The target, an antibiotic biosynthesis monooxygenase from a Chloroflexota bacterium (possibly one domain of it): MTLEGRIRSVLLLQPRDGDYDALVALFKQHDILGLAMREAGCLNAELQVPVNRTGPIVVTAVWTSAAGYAAWRSHPVRERLSTDIERLTERAPESIAGGVYTIAAAVG

The starting binder, a 122-residue nanobody: QVQLQESGGGSVQAGGSLKLSCAASGRIRRIYNMGWFRQAPGQDREFVATISYGGSTEYADSVKGRFTISRDNAKNTGYLQMNSLKPEDTAVYYCAADITYFRASRDDFAYWGQGTQVTVSS

Here is the predicted structure of the unmutated complex.
């Protein structure tokens, strides 16, 4: 399956007090990435910790379409977990400049 | 799930002031972010200002010092005070909001109003 033409989202989360493990655990406990796959138009997703554990966690996903991503943005789990994610992050994620992109080229 | 209604638009002479309001309604636990964007004819929608639930603000360079974004969390209402208006501020102004904490970027809002026209004549 080629990803060219699909939508990629990139969310950046700066862990509070450098606690990368707490954010990773939250995502795993609630299977946040799996919910996106099962209940929205997500084709794949990853939560990435910087190798040097400096800077933000990257949450990235590929979506079937803009509509699939829109369904995820309004998914109830996101509202339900917002307080926990806010408690575990140092500042608002949008201030770290992630984005939503069209995949212009892909291999694999 | 969330509806946004802008008000306060209209016509004003250059140098004047207007205050826009954005009332949010529906099933809302918390509006984490509210923002204002604008679109002039034949141009892309552009960022104007955002404000977080905690009051942290960001402004486009073209409006810094002239526009002030604020919000009343108890009323789920946002405001944009626009002072020293210029003809180039003429546009349809859109309110935006998000009810979740984590969104990808400044422009990645889930909910948008229908817009209110602001016209600044010279």
């Amino acid at each position: 399956m080629t990803l060219e033409g699909r939508i990629r989202s990139v969310l950046l989360l700066q862990p509070r007090d450098g606690d990368y493990d707490a954010l990773v655990a939250l995502f795993k406990q609630h299977d946040i990435l799996g919910l996106a796959m099962r209940e929205a138009g997500c084709l794949n997703a990853e939560l990435q910790v910087p190798v040097n554990r400096t800077g933000p966690i990257v949450v990235t996903a590929v979506w079937t379409s803009a509509a699939g991503y829109a369904a995820w943005r309004s998914h109830p789990v996101r509202e339900r977990l917002s307080t926990d994610i806010e408690r575990l992050t140092e500042r608002a994620p949008e201030s770290i400049a992630g984005g939503v992109y069209t995949i212009a080229a892909a291999v694999g | 799930q969330v509806q946004l209604q802008e008000s306060g638009g209209g016509s004003v002479q250059a140098g004047g002031s207007l205050k826009l309001s954005c009332a949010a309604s529906g099933r809302i636990r918390r509006i984490y972010n509210m923002g204002w964007f604008r679109q002039a004819p034949g141009q892309d929608r552009e960022f104007v200002a955002t404000i977080s639930y905690g009051g942290s603000t960001e402004y486009a360079d073209s409006v810094k010092g002239r526009f002030t974004i604020s919000r009343d969390n108890a009323k789920n209402t946002g405001y944009l005070q626009m002072n020293s208006l210029k003809p180039e501020d003429t546009a349809v102004y859109y309110c935006a909001a998000d009810i979740t904490y984590f969104r990808a970027s400044r422009d990645d809002f889930a909910y948008w109003g229908q817009g209110t026209q602001v016209t600044v004549s010279s």

The site spanned the target's helical residues from Tyr69 to Glu86, a loop around Arg91, and strand residues including Leu11 and Gly99. The nanobody reached it mainly through its CDR3 loop, helped by CDR1. Numbering runs sequentially along each chain, without an antibody scheme.

All structures and binding effects here were computed, and none was measured.

## Step 1: Asn33Asp and Ala104Val

The binder's Asn33, in CDR1, hydrogen-bonded to target Glu94. Its Ala104, in CDR3, lay against target Gly99 and made backbone hydrogen bonds with Gly98 and Gly99.

Predicted affinity rose, and both mutations entered the running best. Asp33 formed a salt bridge with target Arg91, while Val104 kept the Gly98 bond and reached target Val10 and Leu11. Charge pairing or better hydrophobic burial could each explain the gain.

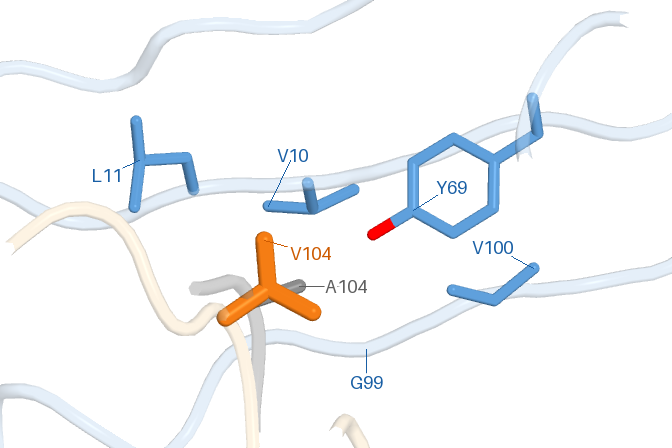
Ala104Val near target Val10, Leu11 and Gly99, with the old side chain gray, the new one orange and target residues blue. Here and below, any dashes link polar atoms that lie close in one sampled model; the text goes by what most predictions agree on, which may be fewer bonds.

## Step 2: Ile99Arg

The binder's Ile99, in CDR3, rested against target Glu79.

Predicted affinity held about level, so Ile99 stayed. Arginine kept the contact and added a salt bridge to Glu79, whose benefit may have been offset by the cost of stripping water from both charges.

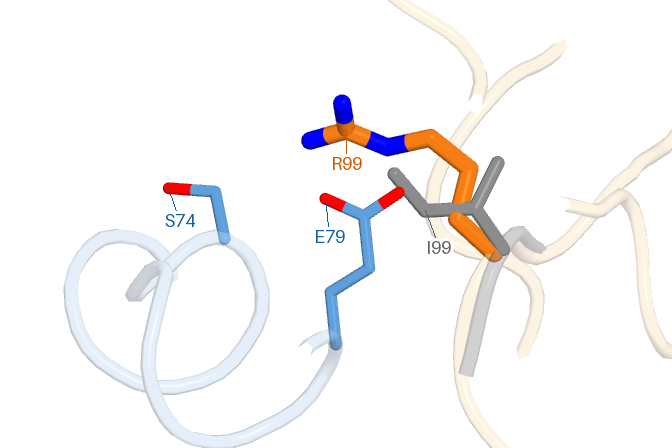
Ile99Arg with target Ser74 and Glu79.

## Step 3: Ile99Leu and Phe102Thr

Ile99 touched target Glu79. The binder's Phe102, also in CDR3, packed against target Arg78, Leu81 and Ile85, its backbone bonding to Arg78.

The pair raised predicted affinity and was carried forward. Leu99 still met Glu79. Thr102 contacted target Leu11 and Leu13 and added a second hydrogen bond to Arg78. A compact side chain may fit better there, though the leucine's share was not separated.

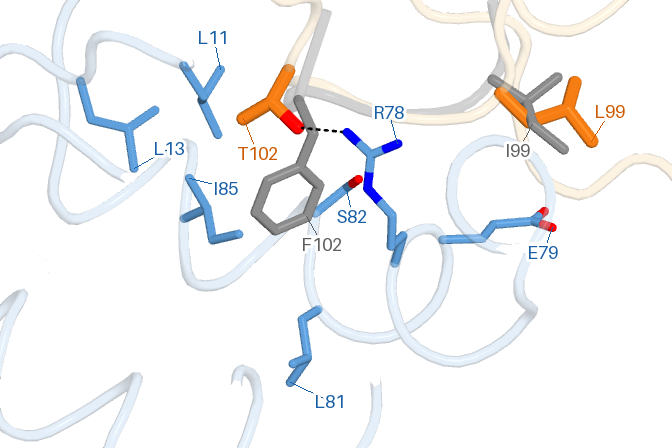
Phe102Thr and Ile99Leu among target Leu11, Leu13, Arg78, Glu79 and Ile85.

## Step 4: Asp98Trp and Asp108Pro

Both CDR3 aspartates formed salt bridges with target Arg73, and Asp108 also hydrogen-bonded to target Tyr69.

Predicted affinity fell sharply, and the complex could not be modelled with confidence. Losing both negative partners of Arg73 was a plausible cause, as was distortion of the loop by proline or tryptophan.

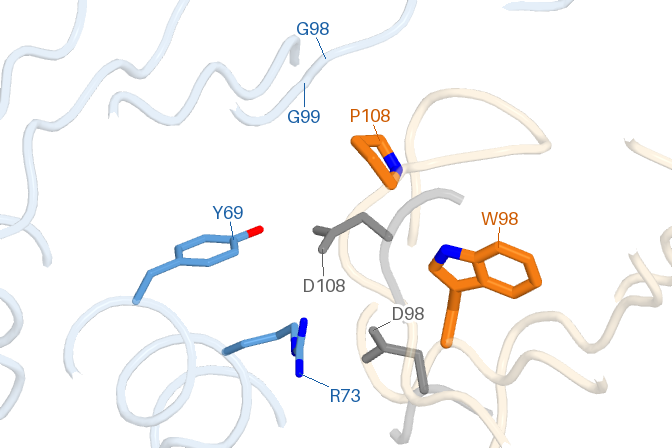
Asp108Pro and Asp98Trp with target Tyr69 and Arg73.

## Step 5: Tyr32His and Ser52Thr

The binder's Tyr32, in CDR1, leaned on target Ser82, while Ser52, in CDR2, only grazed target Arg91.

Predicted affinity fell, and the pair was dropped. The new residues made the same contacts as the old, leaving the decline unexplained.

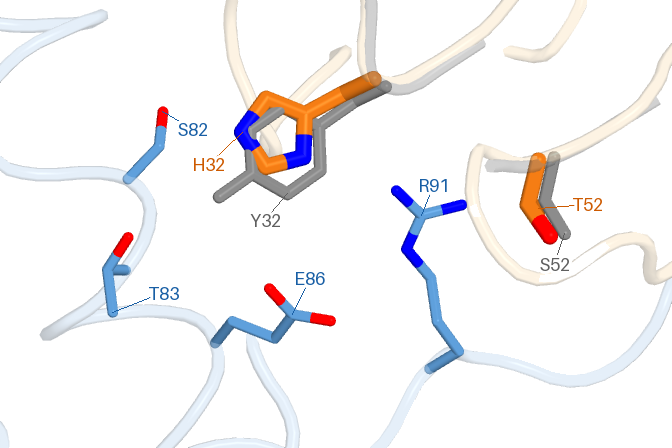
Tyr32His and Ser52Thr near target Ser82, Glu86 and Arg91.

## Step 6: Thr100Pro and Thr102Phe

In CDR3, Thr100 packed against target Arg78. Thr102 hydrogen-bonded to that arginine and touched target Leu11 and Leu13.

A large fall in predicted affinity followed. Pro100 met target Arg91 instead, and Phe102 traded the leucines for target Arg78, Ser82 and Ile85. Proline may have reshaped the loop, but the return to phenylalanine could also have contributed.

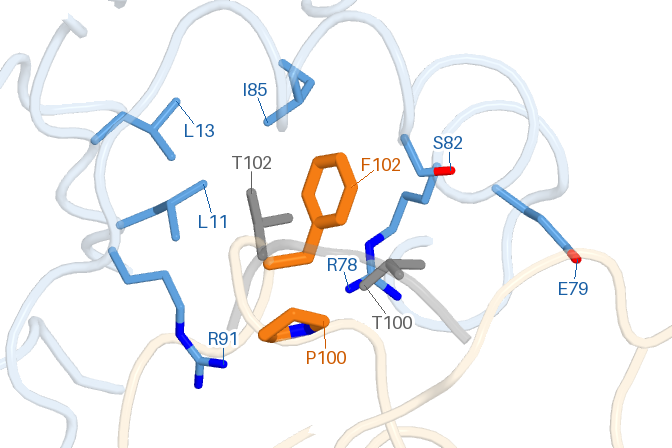
Thr102Phe and Thr100Pro among target Leu11, Arg78, Ile85 and Arg91.

## Step 7: Arg103Gln and Ala110Trp

In the running best, Arg103 of CDR3 only brushed target Leu11, Arg73 and Ser95, and Ala110 sat against Arg73.

Predicted affinity fell steeply, with no reliable binding arrangement. Tryptophan may have crowded Arg73, or the binder's Arg103 may have supported the loop's shape.

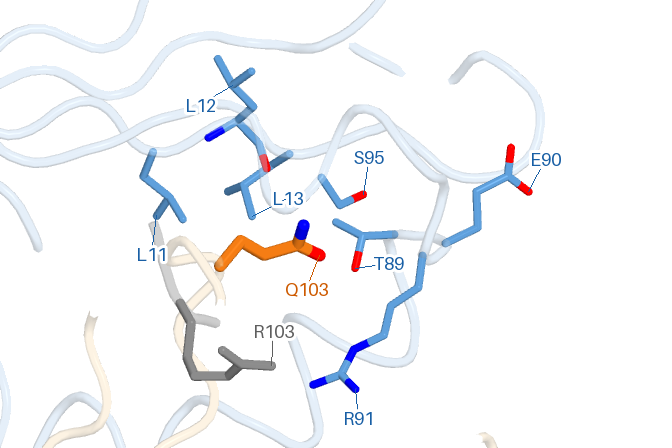
Arg103Gln near target Leu11, Arg91 and Ser95, with the variant laid onto the earlier design's pose.

## Step 8: Asp98Tyr and Arg106Ala

The binder's Asp98 paired with target Arg73, and Arg106, further along CDR3, made slight contact with target Ile96.

Here predicted affinity fell a long way, and the binder's placement became uncertain. As in step 4, an aromatic ring had replaced a charge partner of Arg73, suggesting that Asp98 mattered, although neither step changed it alone.

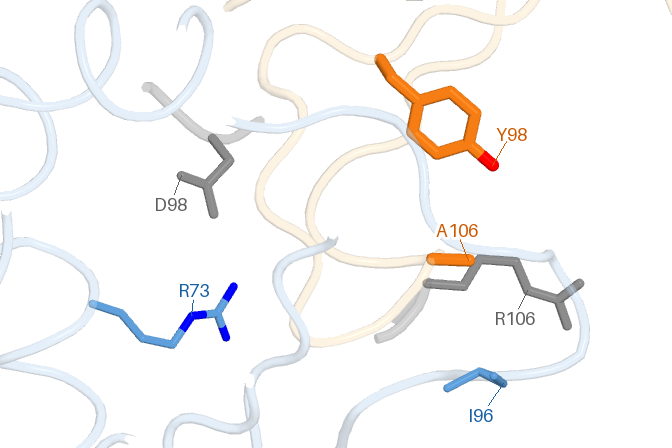
Arg106Ala and Asp98Tyr with target Arg73 and Ile96.

## Step 9: Thr102Ile

The binder's Thr102 touched target Leu11 and Leu13 and made two hydrogen bonds to target Arg78.

Predicted affinity was essentially unchanged, and threonine was retained. Isoleucine contacted target Leu11 and Ile85, keeping only the backbone bond to Arg78. The hydroxyl therefore seemed dispensable when another branched side chain filled the space.

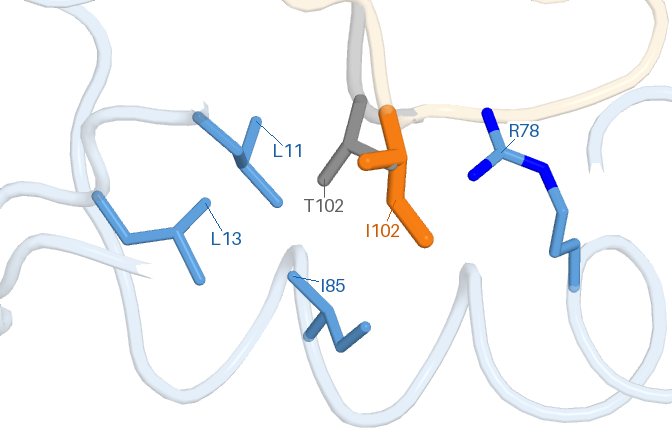
Thr102Ile among target Leu11, Leu13, Arg78 and Ile85.

## Step 10: Thr102Gly and Val104Leu

Thr102 bridged the target's two leucines and Arg78. The binder's Val104 packed against target Val10, Leu11 and Gly99, with backbone bonds to that last strand.

Predicted affinity fell heavily. Gly102 hardly reached Leu11 or Arg78, while Leu104 lost Val10 and met target Ser9 and Tyr69. Glycine probably left a gap and loosened the loop, and leucine may have been too long.

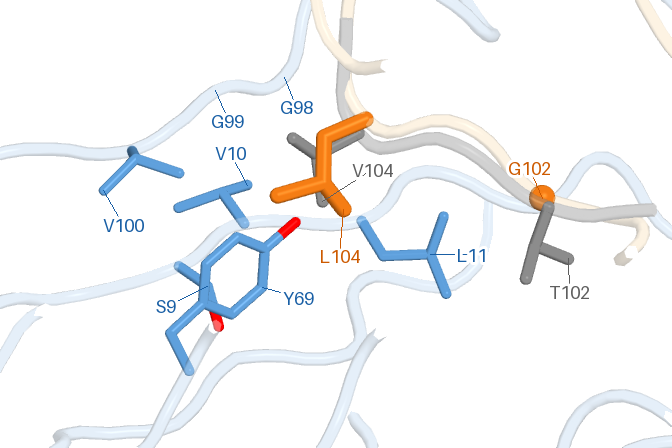
Val104Leu and Thr102Gly near target Ser9, Val10, Leu11, Tyr69 and Arg78.

## Step 11: Tyr101Trp and Ser105Tyr

Tyr101, in CDR3, lay against target Ser82, Ile85, Glu86 and Arg91, with backbone hydrogen bonds to Ser82 and Arg91. The binder's Ser105 skimmed target Ile96, Gly98 and Gly99.

The combination lowered predicted affinity. Trp101 kept the packing but exchanged the Arg91 bond for one to target Thr89. Tyr105 reached target Val100, and the binder's Val104 lost target Val10. Either added bulk could have nudged the loop from its seat.

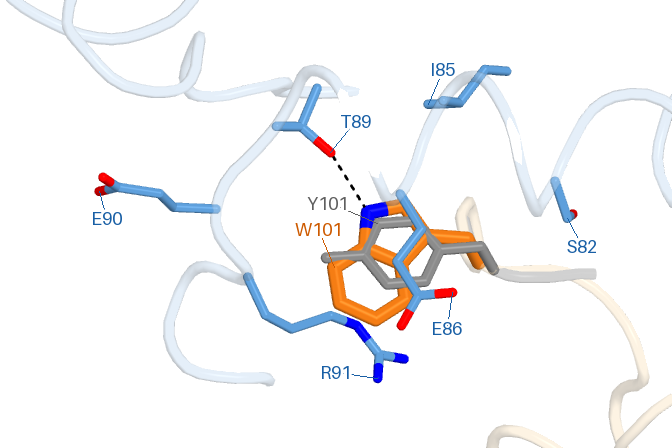
Tyr101Trp among target Ser82, Ile85, Glu86, Thr89 and Arg91.

## Step 12: Thr100Ile and Tyr101Arg

The binder's Thr100 touched target Arg78, and Tyr101 covered the target from Ser82 to Arg91.

Predicted affinity fell markedly. Ile100 contacted target Arg78 and Ser82. Arg101 met target Glu86 and Glu90 but lost the tyrosine's other contacts and approached target Arg16. Lost ring packing and repulsion between like charges were likely contributors, possibly with crowding from isoleucine.

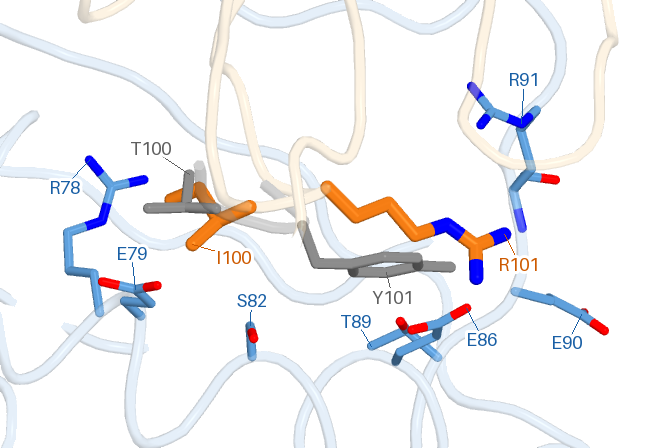
Tyr101Arg and Thr100Ile near target Arg78, Ser82, Glu86 and Glu90.

## Step 13: Asp33Glu and Ser105Gly

The binder's Asp33 formed a salt bridge with target Arg91, while Ser105 lightly touched target Ile96, Gly98 and Gly99.

The fall in predicted affinity was large. Glu33 preserved the bridge, Gly105 just brushed Gly98, and the binder's Tyr101 stopped packing against Arg91. These modest changes hardly explained the loss, though glycine may have made CDR3 too flexible.

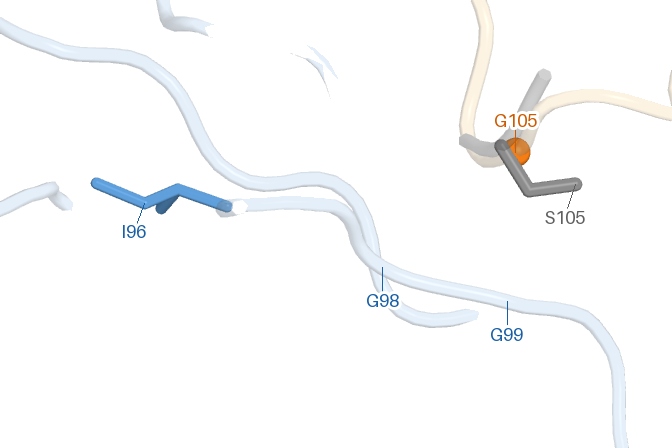
Ser105Gly beside target Ile96, Gly98 and Gly99.

## Step 14: Thr100Ala

The binder's Thr100 rested on target Arg78.

Predicted affinity rose, and Ala100 joined the running best. Alanine made the same contact, so the contacts gave no explanation. A small, unbranched side chain may simply sit more easily against this helix, consistent with the earlier proline and isoleucine variants.

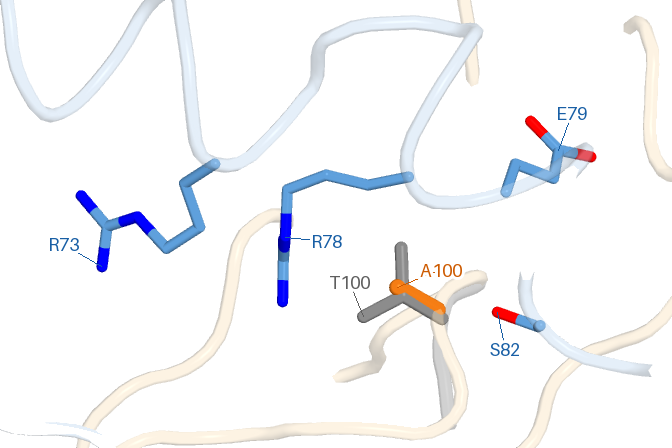
Thr100Ala near target Arg78, Glu79 and Ser82.

## Step 15: Tyr32Asn and Asp108Asn

The binder's Tyr32 touched target Ser82 and now hydrogen-bonded to Glu86. Its Asp108 hydrogen-bonded to target Tyr69 and paired with Arg73.

Predicted affinity fell drastically, and no dependable model of the complex emerged. Asparagine resembles aspartate in shape but cannot form a salt bridge, so the charge at 108 may have mattered. Losing the Tyr32 ring was another possible cause.

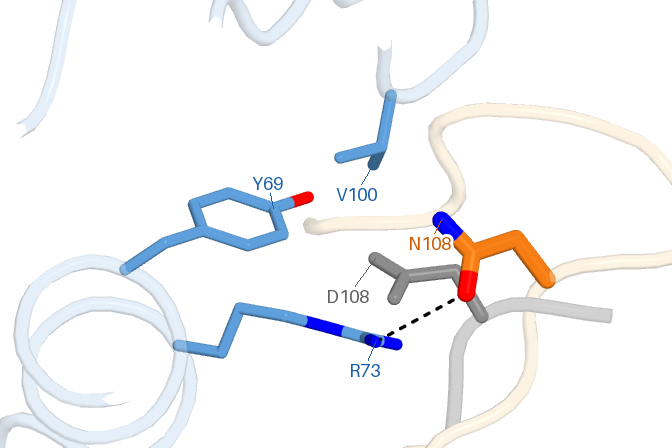
Asp108Asn with target Tyr69 and Arg73.

## Step 16: Val104Leu and Ser105Tyr

The binder's Val104 contacted target Val10, Leu11 and Gly99 and bonded to the Gly98 backbone. Neighboring Ser105 made only glancing contacts.

Together these sent predicted affinity far down. Both new side chains reached target Tyr69 and Val100, and Tyr105 hydrogen-bonded to target Arg73. However, position 104 lost its backbone bond, and the binder's Thr102 lost target Leu13. The extra bulk probably displaced the loop despite adding contacts.

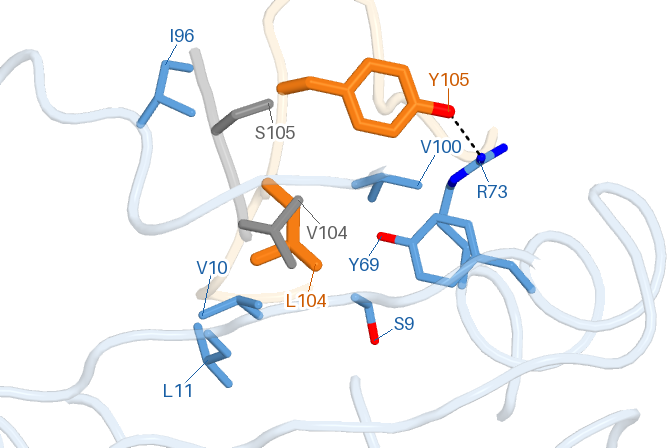
Val104Leu and Ser105Tyr among target Val10, Leu11, Tyr69, Arg73 and Val100.

## Step 17: Ala100Met and Arg106Gly

The binder's Ala100 sat against target Arg78, and its Arg106 now packed against target Ile96.

Predicted affinity fell severely, leaving the binder without a well-defined position. Methionine may have been too large for its space. Arg106 had also been removed in step 8, with a similar outcome, so it may have mattered too.

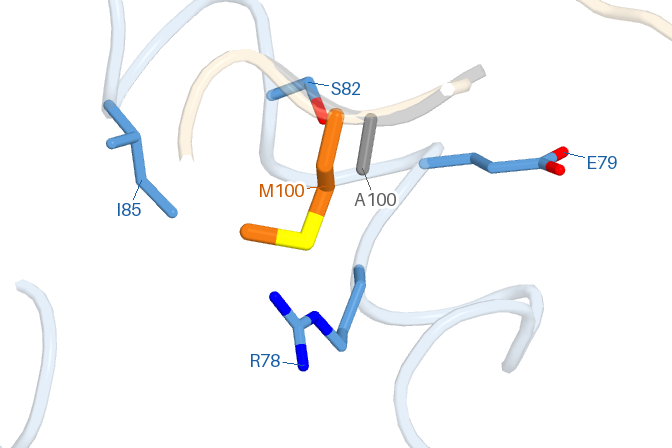
Ala100Met near target Arg78, Glu79, Ser82 and Ile85.

## Step 18: Arg29Thr

The binder's Arg29, in CDR1, hydrogen-bonded to target Thr83.

Predicted affinity barely moved, and the running best stood. Thr29 made no consistent target contact, suggesting that the arginine's bond had contributed little.

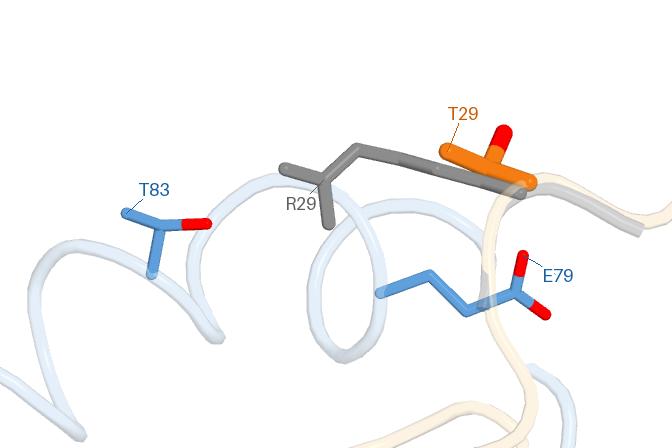
Arg29Thr with target Glu79 and Thr83.

## The best design

The best design carried Asn33Asp, Ile99Leu, Thr100Ala, Phe102Thr and Ala104Val. Its interface was confidently modelled, and its predicted affinity was far above that of the start.

Its sequence: QVQLQESGGGSVQAGGSLKLSCAASGRIRRIYDMGWFRQAPGQDREFVATISYGGSTEYADSVKGRFTISRDNAKNTGYLQMNSLKPEDTAVYYCAADLAYTRVSRDDFAYWGQGTQVTVSS

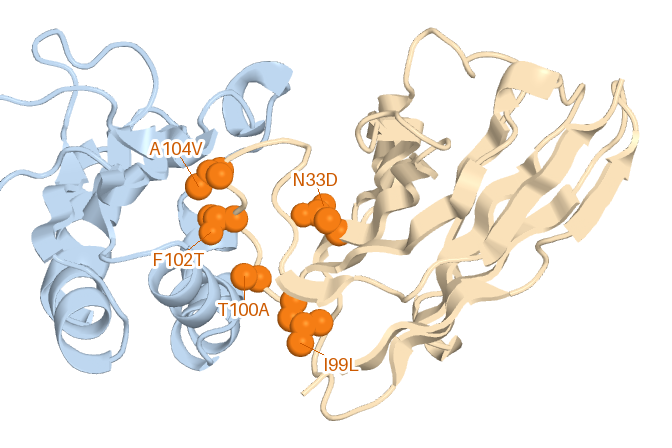
The final complex, with the target pale blue, the binder pale orange and side chains that differ from the start as orange spheres.

## What the predictions favor

The predictions favored a closely fitted CDR3. At binder position 100, that meant alanine against target Arg78, and at 101, tyrosine across target Ser82, Ile85, Glu86 and Arg91. Position 102 suited threonine or isoleucine beside target Leu11. At 104, valine covered target Val10 and Leu11 while keeping a backbone bond to Gly98.

Around this core, the favored design placed Asp33 opposite target Arg91, kept Asp98 and Asp108 near target Arg73, and held Tyr32 against target Ser82. Binder positions 29 and 99 appeared more tolerant.

The predictions argued against extra bulk at binder positions 100, 104, 105 and 110, new glycines or prolines in CDR3, and removal of that loop's charged residues. Those warnings came from paired mutations, so each is tentative for any single position. Overall, fit and preserved backbone bonds appeared to count for more than added contacts.